# Substitutions in a minibinder against a Gemmata lipoprotein

The target is a lipoprotein from the bacterium Gemmata, or possibly one domain of it.

Target sequence: MFALAFLTLAADPLPLSLDTISVERARMLDGKQVTVTMFVAKPIDQSPDCTIVGAVDLPDGIERGAHLNGHRYDLEGTRITVTGKLWVIDHPGAFVEGVLVPAWTEIRVEEGK

The starting design is a 66-residue, three-helix minibinder: MSETAKKLIPVLTKLYKRLRELLKAGAPEAAIQETESKIEIVMDHLRFLLRHNPDQYKRIIRDAEQ

Here is the predicted structure of the unmutated complex.
Amino acid sequence: MFALAFLTLAADPLPLSLDTISVERARMLDGKQVTVTMFVAKPIDQSPDCTIVGAVDLPDGIERGAHLNGHRYDLEGTRITVTGKLWVIDHPGAFVEGVLVPAWTEIRVEEGK
Amino acid sequence: MSETAKKLIPVLTKLYKRLRELLKAGAPEAAIQETESKIEIVMDHLRFLLRHNPDQYKRIIRDAEQ
């Protein structure tokens, strides 16, 4: 009896790479649970509750990164896998205190969401 | 560092000063939230502009919060 026969239908495609995902594909995944890989090009910020890491930049000017649970050490230069909600955040242009903040786009994976 | 980043650093400093003043004065929550929203916009963009220099970004934020 092949109790795991249905698991052969779950042979997964290669994991999504946050390093290479297009904005168009990311928009199709907006708000959905994903599992992605990324190379941690540099830690961006850390707090007791959250670690923000950035993927390698592509020439398209889109920021790609992840917000990880907890205070995470020694991630720079490693490849990690993150499971969480993927968001495409379009930061609108704004005029703040007489200075123009140009519009920009971020692809963010929030771990554990 | 980009010209936009150079302009936004003084803006961040001004906004944190305003926030501290509003908190000290017991201002309405709406005024505090408006200032915090502006800070978030500026900080998020500086994080993006300085993504290749995260230590510089952290120092700029730390200096502005004083």
């Amino acid at each position: 009896m092949f109790a795991l026969a249905f698991l052969t239908l779950a042979a997964d495609p290669l994991p999504l790479s946050l390093d290479t995902i297009s904005v168009e594909r990311a928009r199709m995944l907006d708000g959905k649970q994903v599992t992605v890989t990324m190379f941690v090009a540099k830690p961006i910020d850390q707090s007791p509750d959250c670690t923000i890491v950035g993927a390698v930049d592509l020439p398209d000017g889109i920021e790609r990164g992840a917000h990880l649970n907890g205070h995470r050490y020694d991630l720079e230069g490693t490849r990690i896998t993150v499971t969480g909600k993927l968001w495409v955040i379009d930061h609108p242009g704004a005029f703040v205190e007489g200075v123009l903040v140009p519009a920009w786009t971020e692809i963010r994976v929030e771990e554990g969401k | 560092m980009s010209e936009t980043a150079k302009k936004l650093i003084p803006v961040l400093t001004k906004l944190y000063k305003r926030l501290r003043e509003l908190l000290k004065a017991g201002a309405p929550e709406a005024a505090i939230q408006e200032t915090e929203s502006k800070i978030e916009i500026v900080m998020d963009h500086l994080r993006f502009l300085l993504r290749h220099n995260p230590d510089q970004y952290k120092r700029i934020i730390r200096d502005a919060e004083q």

The site combines hydrophobic strand residues of the target (I44, V96, V99, V101, W104) with acidic ones in strands (E63, E106) and loops (D57, E97). All structures and effects on binding described here come from computation, not experiment.

Each variant is built on and compared with the reference, the best design so far. Substitutions are always in the binder.

## L15F

L15, in helix 1, rests against the target's E97. With phenylalanine there, predicted binding is essentially unchanged, and the starting design remains the reference. The ring also reaches target V96, but the binder's R18 loses its salt bridge to E97, and V11 and K38 lose packing contacts. Gains and losses may cancel.

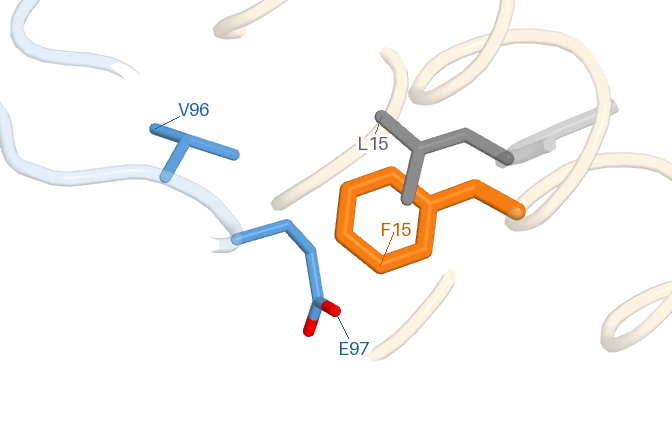
L15F beside target V96 and E97, with the old side chain gray, the new one orange and target residues blue. Here and below, any dashes link polar atoms that lie close in one sampled model; the description keeps to bonds found in a majority of the models.

## F48L, R51L and Y57N

F48, in helix 2, lies against target E63 and W104; R51, in the following loop, forms a salt bridge with target D57; and Y57, in helix 3, grazes target I44. This variant probably ranks worse and is not kept. L48 retains its partners, but L51 meets target K42 instead of D57, and N57 makes no lasting contact. The binder's R47 and H52 also lose polar links, so weaker pairing with the target's acids may be responsible.

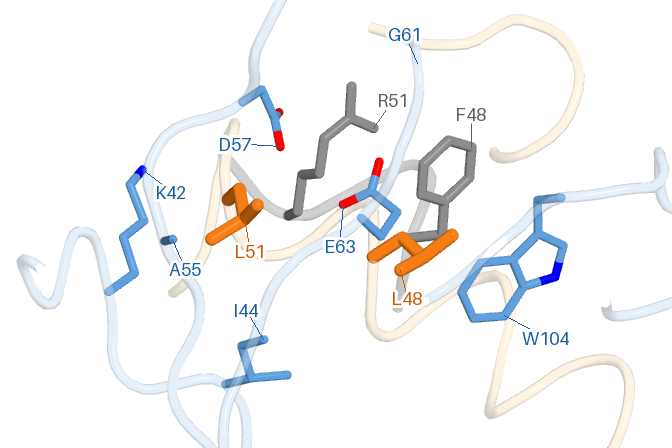
R51L and F48L near target K42, D57, E63 and W104.

## V11R, E40K and K58Q

V11, in helix 1, touches target E97 and V99. E40, in helix 2, has no regular partner, and K58, in helix 3, skims target I44 and D45. Predicted binding is improved, making this the new reference. R11 adds a hydrogen bond to the backbone of target E97, while Q58 lies against target I44 and bonds to its backbone. K40 stays off the interface. The backbone bonds may help, though no substitution is isolated.

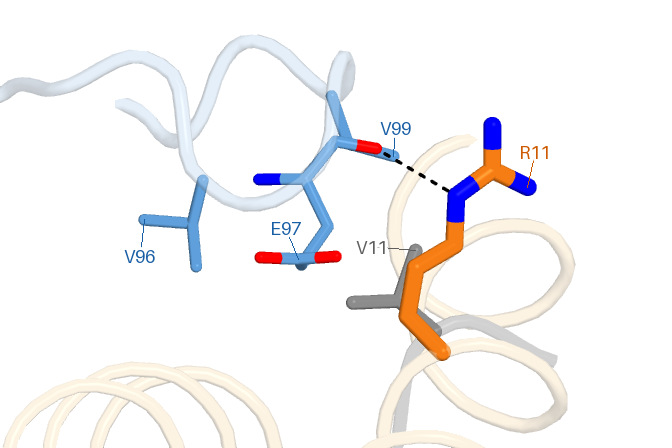
V11R with target V96, E97 and V99.

## L8M, K14R and Y57W

In helix 1, L8 sits against target V99 and V101, and K14 now only brushes target E97. Y57 leans on target I44. The variant ranks far worse and is discarded. The model cannot place it reliably, so its contacts are unknown. Flexible methionine or bulky tryptophan might disturb a close hydrophobic fit.

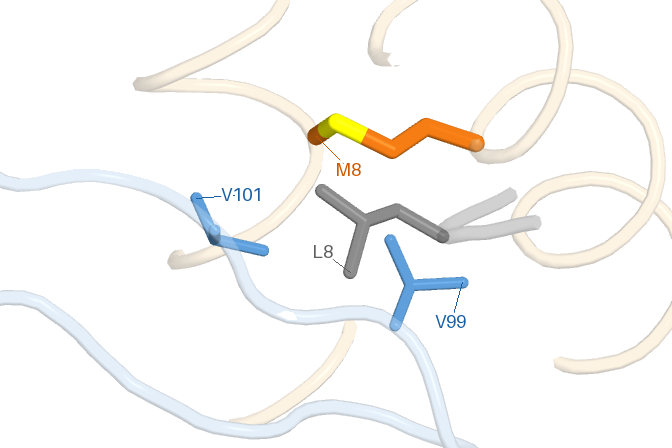
L8M next to target V99 and V101.

## L8F, L15V and R51S

L8 contacts target V99 and V101, L15 touches target E97, and R51 pairs with target D57. Predicted binding is greatly reduced, and the reference stands. No dependable pose emerges. The ring may crowd the target's valines, valine at 15 may be too short, and serine cannot form a salt bridge.

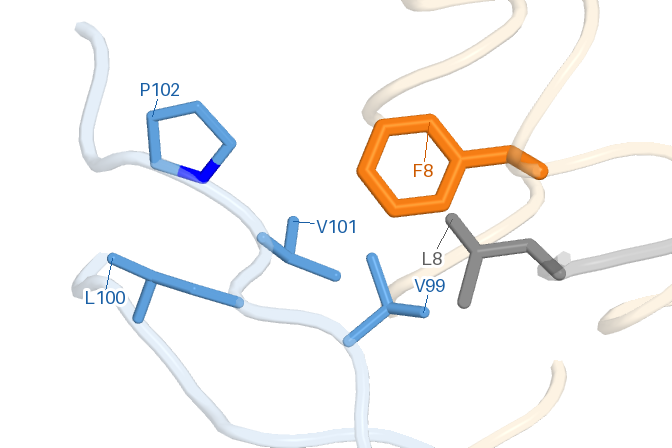
L8F beside target V99, L100, V101 and P102.

## L8M, R18G and R47N

Besides L8 on the target's valines, this variant changes R18, which pairs with target E97, and R47 in helix 2. R47 touches target I44 and forms salt bridges with E63 and E106, despite the target's positive R108 nearby. By the model, the variant is far less likely to bind, and it is dropped. Its placement is uncertain, but removing positive charges that face acids is a plausible cause, and glycine tends to destabilize helices.

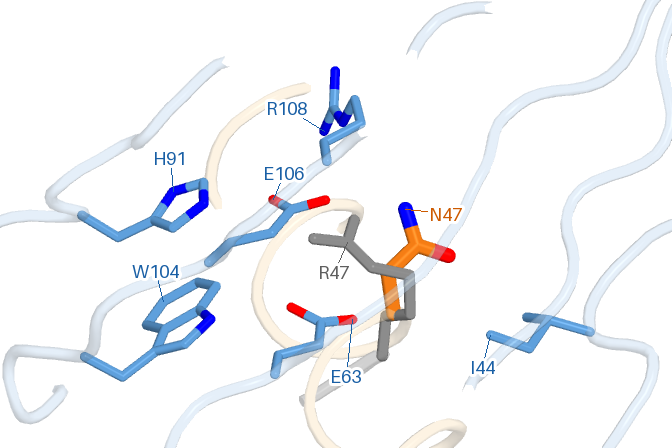
R47N, laid onto the earlier design's pose, near target I44, E63, E106 and R108.

## L15V, F48G and R51T

L15 meets target E97, F48 covers target E63 and W104, and R51 pairs with target D57. The predicted effect is strongly negative, so the reference stays. Again there is no trustworthy pose. Every replacement is smaller, and the combined loss of packing surface and charge probably leaves too little to hold the binder in place.

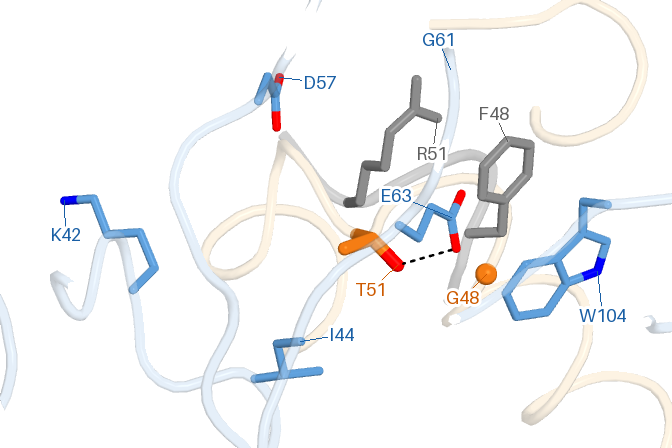
R51T and F48G near target D57, E63 and W104.

## L8Y, R47Y and R51Q

L8 faces the target's valines, R47 its E63 and E106, and R51 its D57. This combination ranks far worse and is set aside, with no reliable placement. Tyrosine and glutamine can donate hydrogen bonds but lack arginine's charge, and Y8 would bring a bulky, partly polar group to a hydrophobic patch. Any of these could contribute.

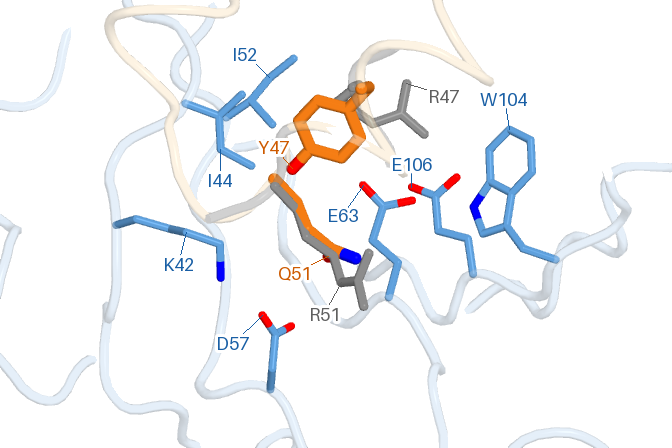
R47Y and R51Q, laid onto the earlier design's pose, near target D57, E63 and E106.

## H45M, Q58D and I60V

H45, in helix 2, lies against target V101, P102 and W104 and hydrogen-bonds to the P102 backbone. Q58 holds target I44, and I60, in helix 3, is off the interface. The variant ranks better and becomes the reference. M45 keeps the packing without the hydrogen bond, D58 and V60 have no persistent partners, and the binder's I41 regains target V101. Hydrophobic packing may compensate, but the contacts do not clearly explain the gain.

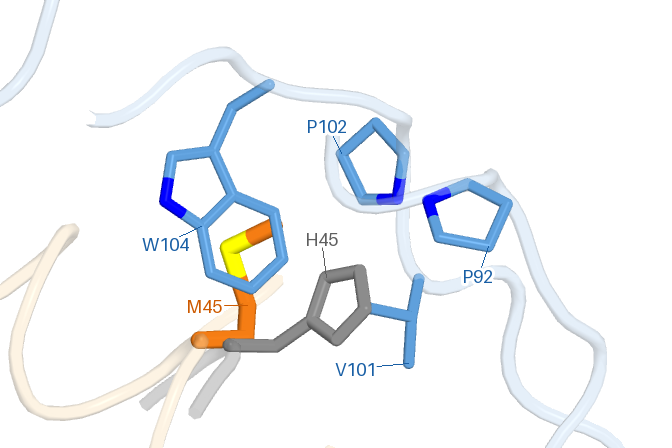
H45M with target V101, P102 and W104.

## R11V, L15I, M45H and D58Q

R11 touches target E97 and V99 and bonds to the E97 backbone; L15 also meets E97. M45 covers target V101, P102 and W104, while D58 has no partner. Predicted binding is improved, and this variant takes over as the reference. V11, I15 and H45 keep their predecessors' packing partners, and Q58 bonds to the backbone of target P43. The binder's T4 gains target P102, and K14 recovers its salt bridge with target E97. Helix 1 may be better seated, although credit cannot be divided.

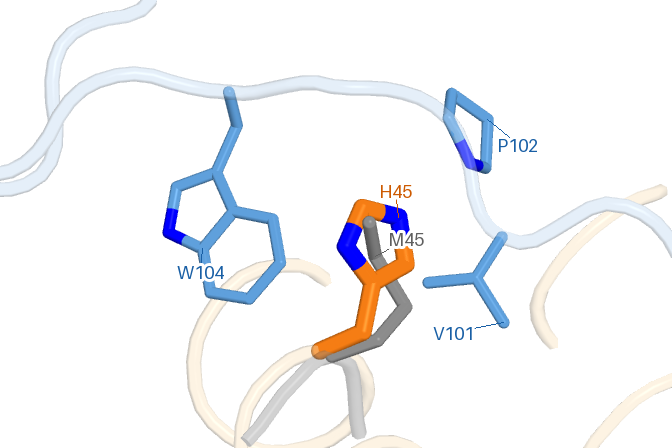
M45H against target V101, P102 and W104.

## T4I, D44A and F48Y

T4, in helix 1, touches target P102. D44, in helix 2, rests on target W104, and F48 on target E63 and W104. Predicted binding is sharply reduced, leaving the reference in place. All keep their partners, and Y48 even adds a hydrogen bond to the backbone of target G61. However, the binder's V11 and I41 lose target V99 and V101, respectively. An extra hydrogen bond may not repay looser hydrophobic packing.

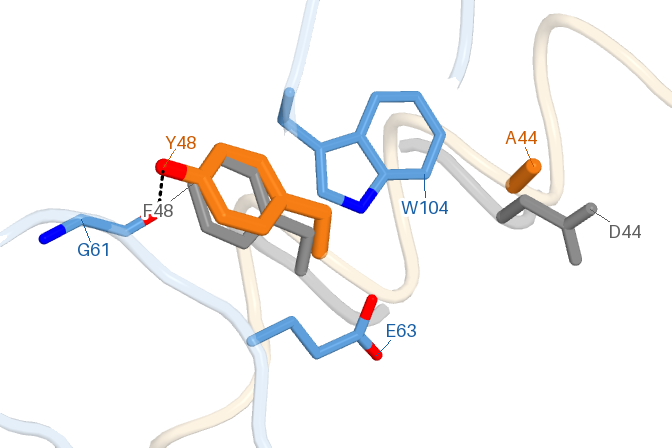
F48Y and D44A near target G61, E63 and W104.

## D44A, H45A and F48R

D44, H45 and F48 all contact target W104; H45 also covers target V101 and P102, and F48 target E63. The model rates this variant far less likely to bind, so it is not kept. A44 and R48 still touch W104, but A45 scarcely reaches the target, and R48 does not pair with E63. Losing both rings probably leaves the tryptophan poorly covered.

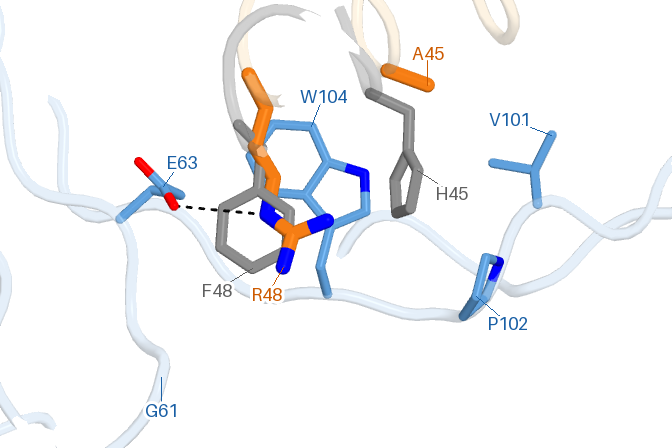
F48R and H45A near target E63, V101, P102 and W104.

## I15L, H45E and V60I

I15 touches target E97, H45 spans target V101, P102 and W104, and V60 has no partner. The variant ranks far worse, and the reference holds. L15 keeps its contact, and I60 makes none. E45 touches V101 and hydrogen-bonds to W104 but no longer packs against P102 or W104. The binder's D55 also loses its salt bridge with target K42. A carboxylate on this hydrophobic patch is a likely, though unisolated, liability.

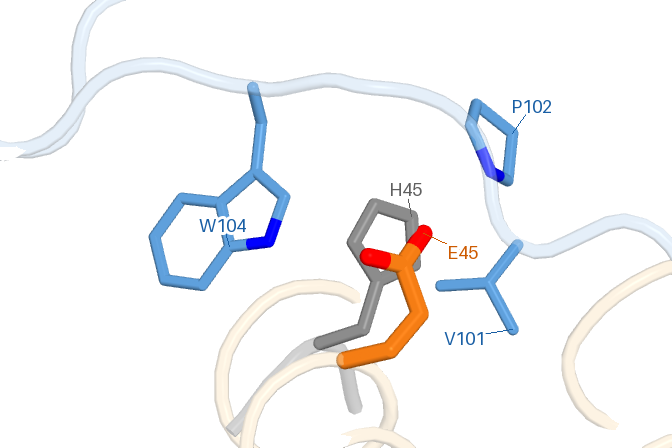
H45E beside target V101, P102 and W104.

## I15A

I15 lies against target E97. Shortening it to alanine has a large negative predicted effect, and the change is dropped. A15 no longer reaches the target, and the binder's T4, V11 and K14 lose contacts with target P102, V99 and E97, respectively. A sizeable side chain here seems to seat much of helix 1, consistent with phenylalanine being tolerated earlier.

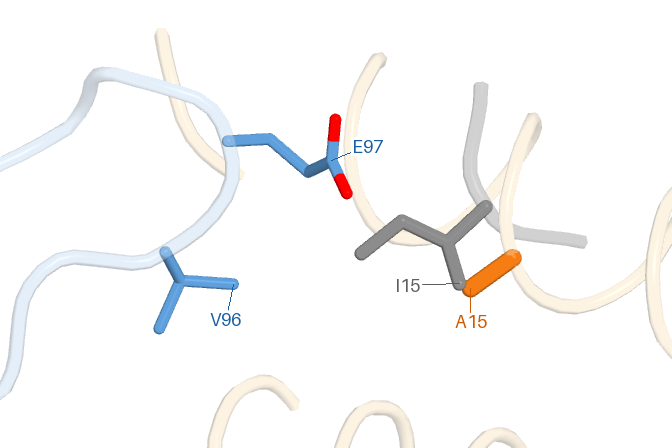
I15A near target V96 and E97.

## V11M, H45R, F48L and R51I

V11 contacts target E97 and V99, H45 target V101, P102 and W104, F48 target E63 and W104, and R51 target D57. Predicted binding is much reduced, and the variant is discarded. M11 adds target V96, and R45 and L48 keep their partners, but I51 only grazes target G54. The binder's T4, L8 and K14 lose contacts too. The missing D57 salt bridge and a shifted helix 1 may both matter.

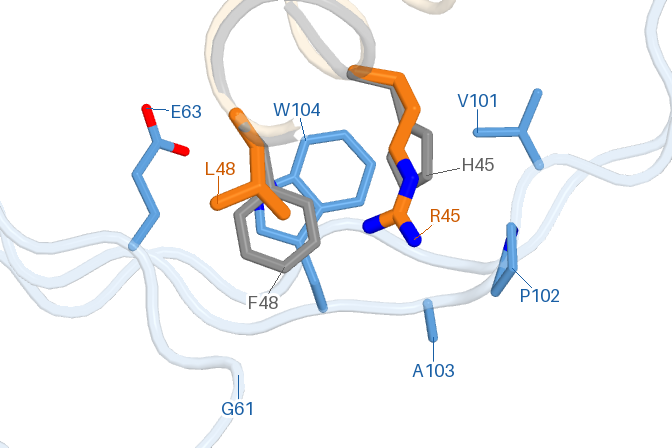
H45R and F48L with target E63, V101, P102 and W104.

## L8I

L8 nestles against target V99 and V101. With its isomer isoleucine, the design ranks far worse, so leucine stays. I8 reaches only V101, and the binder's K7 also loses V99. Isoleucine branches closer to the backbone, which suggests that shape matters here as well as hydrophobicity.

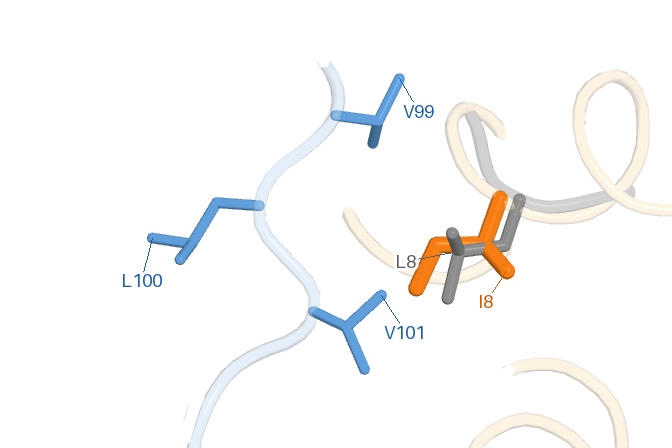
L8I next to target V99, L100 and V101.

## Y57V

The binder's Y57 rests on target I44 and D45. Valine makes the design far less likely to bind, by the model, and is not adopted. V57 hardly meets I44, while the binder's R47 abandons target E63 and E106 for target D45. Tyrosine may both cover I44 and keep that arginine oriented.

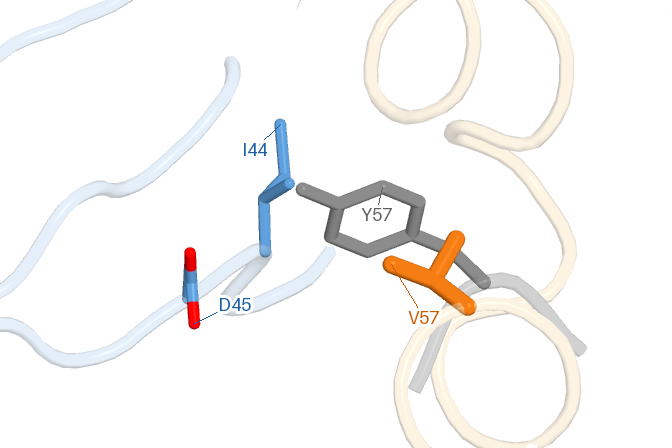
Y57V beside target I44 and D45.

## V60I

V60 makes no sustained contact with the target. Restoring isoleucine has a positive predicted effect, giving a new reference. I60 is also off the interface, so contacts do not explain the result. Since variants with either residue have advanced, any benefit may be indirect and depend on the surrounding sequence.

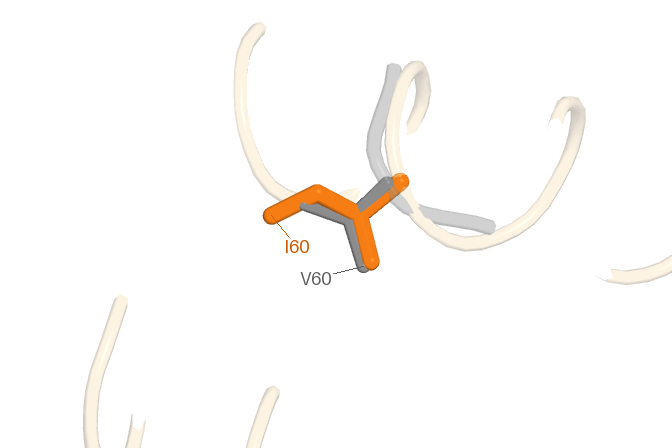
V60I, with no target residue close enough to be drawn.

## A31D, H45M and Q58D

A31, in helix 2, has no partner; H45 covers target V101, P102 and W104; and Q58 touches target I44. This variant ranks worse and is not kept. D31 makes no contact, M45 retains the packing, D58 only brushes I44, and the binder's K38 loses its salt bridge with target E97. H45M and Q58D accompanied an improvement earlier, so D31 or the changed background may account for the difference.

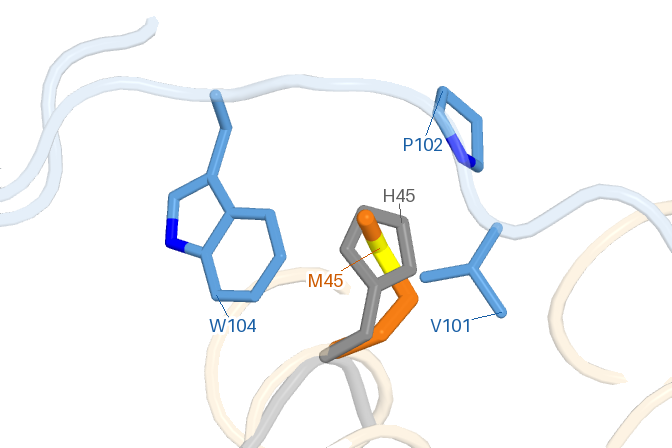
H45M near target V101, P102 and W104.

## The final design

The best design overall is the V60I variant: MSETAKKLIPVLTKIYKRLRELLKAGAPEAAIQETESKIKIVMDHLRFLLRHNPDQYQRIIRDAEQ

It ranks far better than the start and has a confidently predicted interface, yet differs only by L15I, E40K and K58Q.

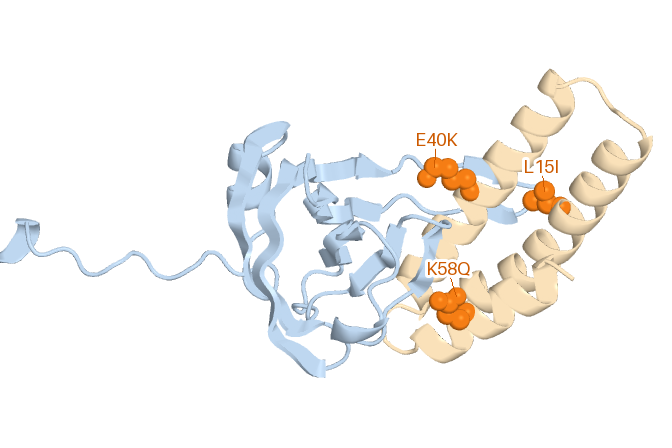
The final complex, with the target pale blue, the binder pale orange and side chains that differ from the start as orange spheres.

## What this target wants from a binder

The predictions favor closely fitted side chains on the target's hydrophobic surfaces. Single substitutions give the firmest evidence: leucine at binder position 8 against target V99 and V101, a sizeable hydrophobic residue such as isoleucine at 15 beside target E97, and tyrosine at 57 over target I44. Combined substitutions suggest histidine or possibly methionine at 45 and phenylalanine at 48 to cover target W104.

Around these, the model favors positive residues facing the target's acids: the binder's K14, R18 and K38 at E97, R47 at E63 and E106, and R51 at D57. Their individual contributions remain untested. Glutamine at 58 and isoleucine at 60 complete the preferred helix 3.

The predictions argue against reshaping L8, shrinking positions 15, 45, 48 or 57, placing charge at 45, and neutralizing R47 or R51.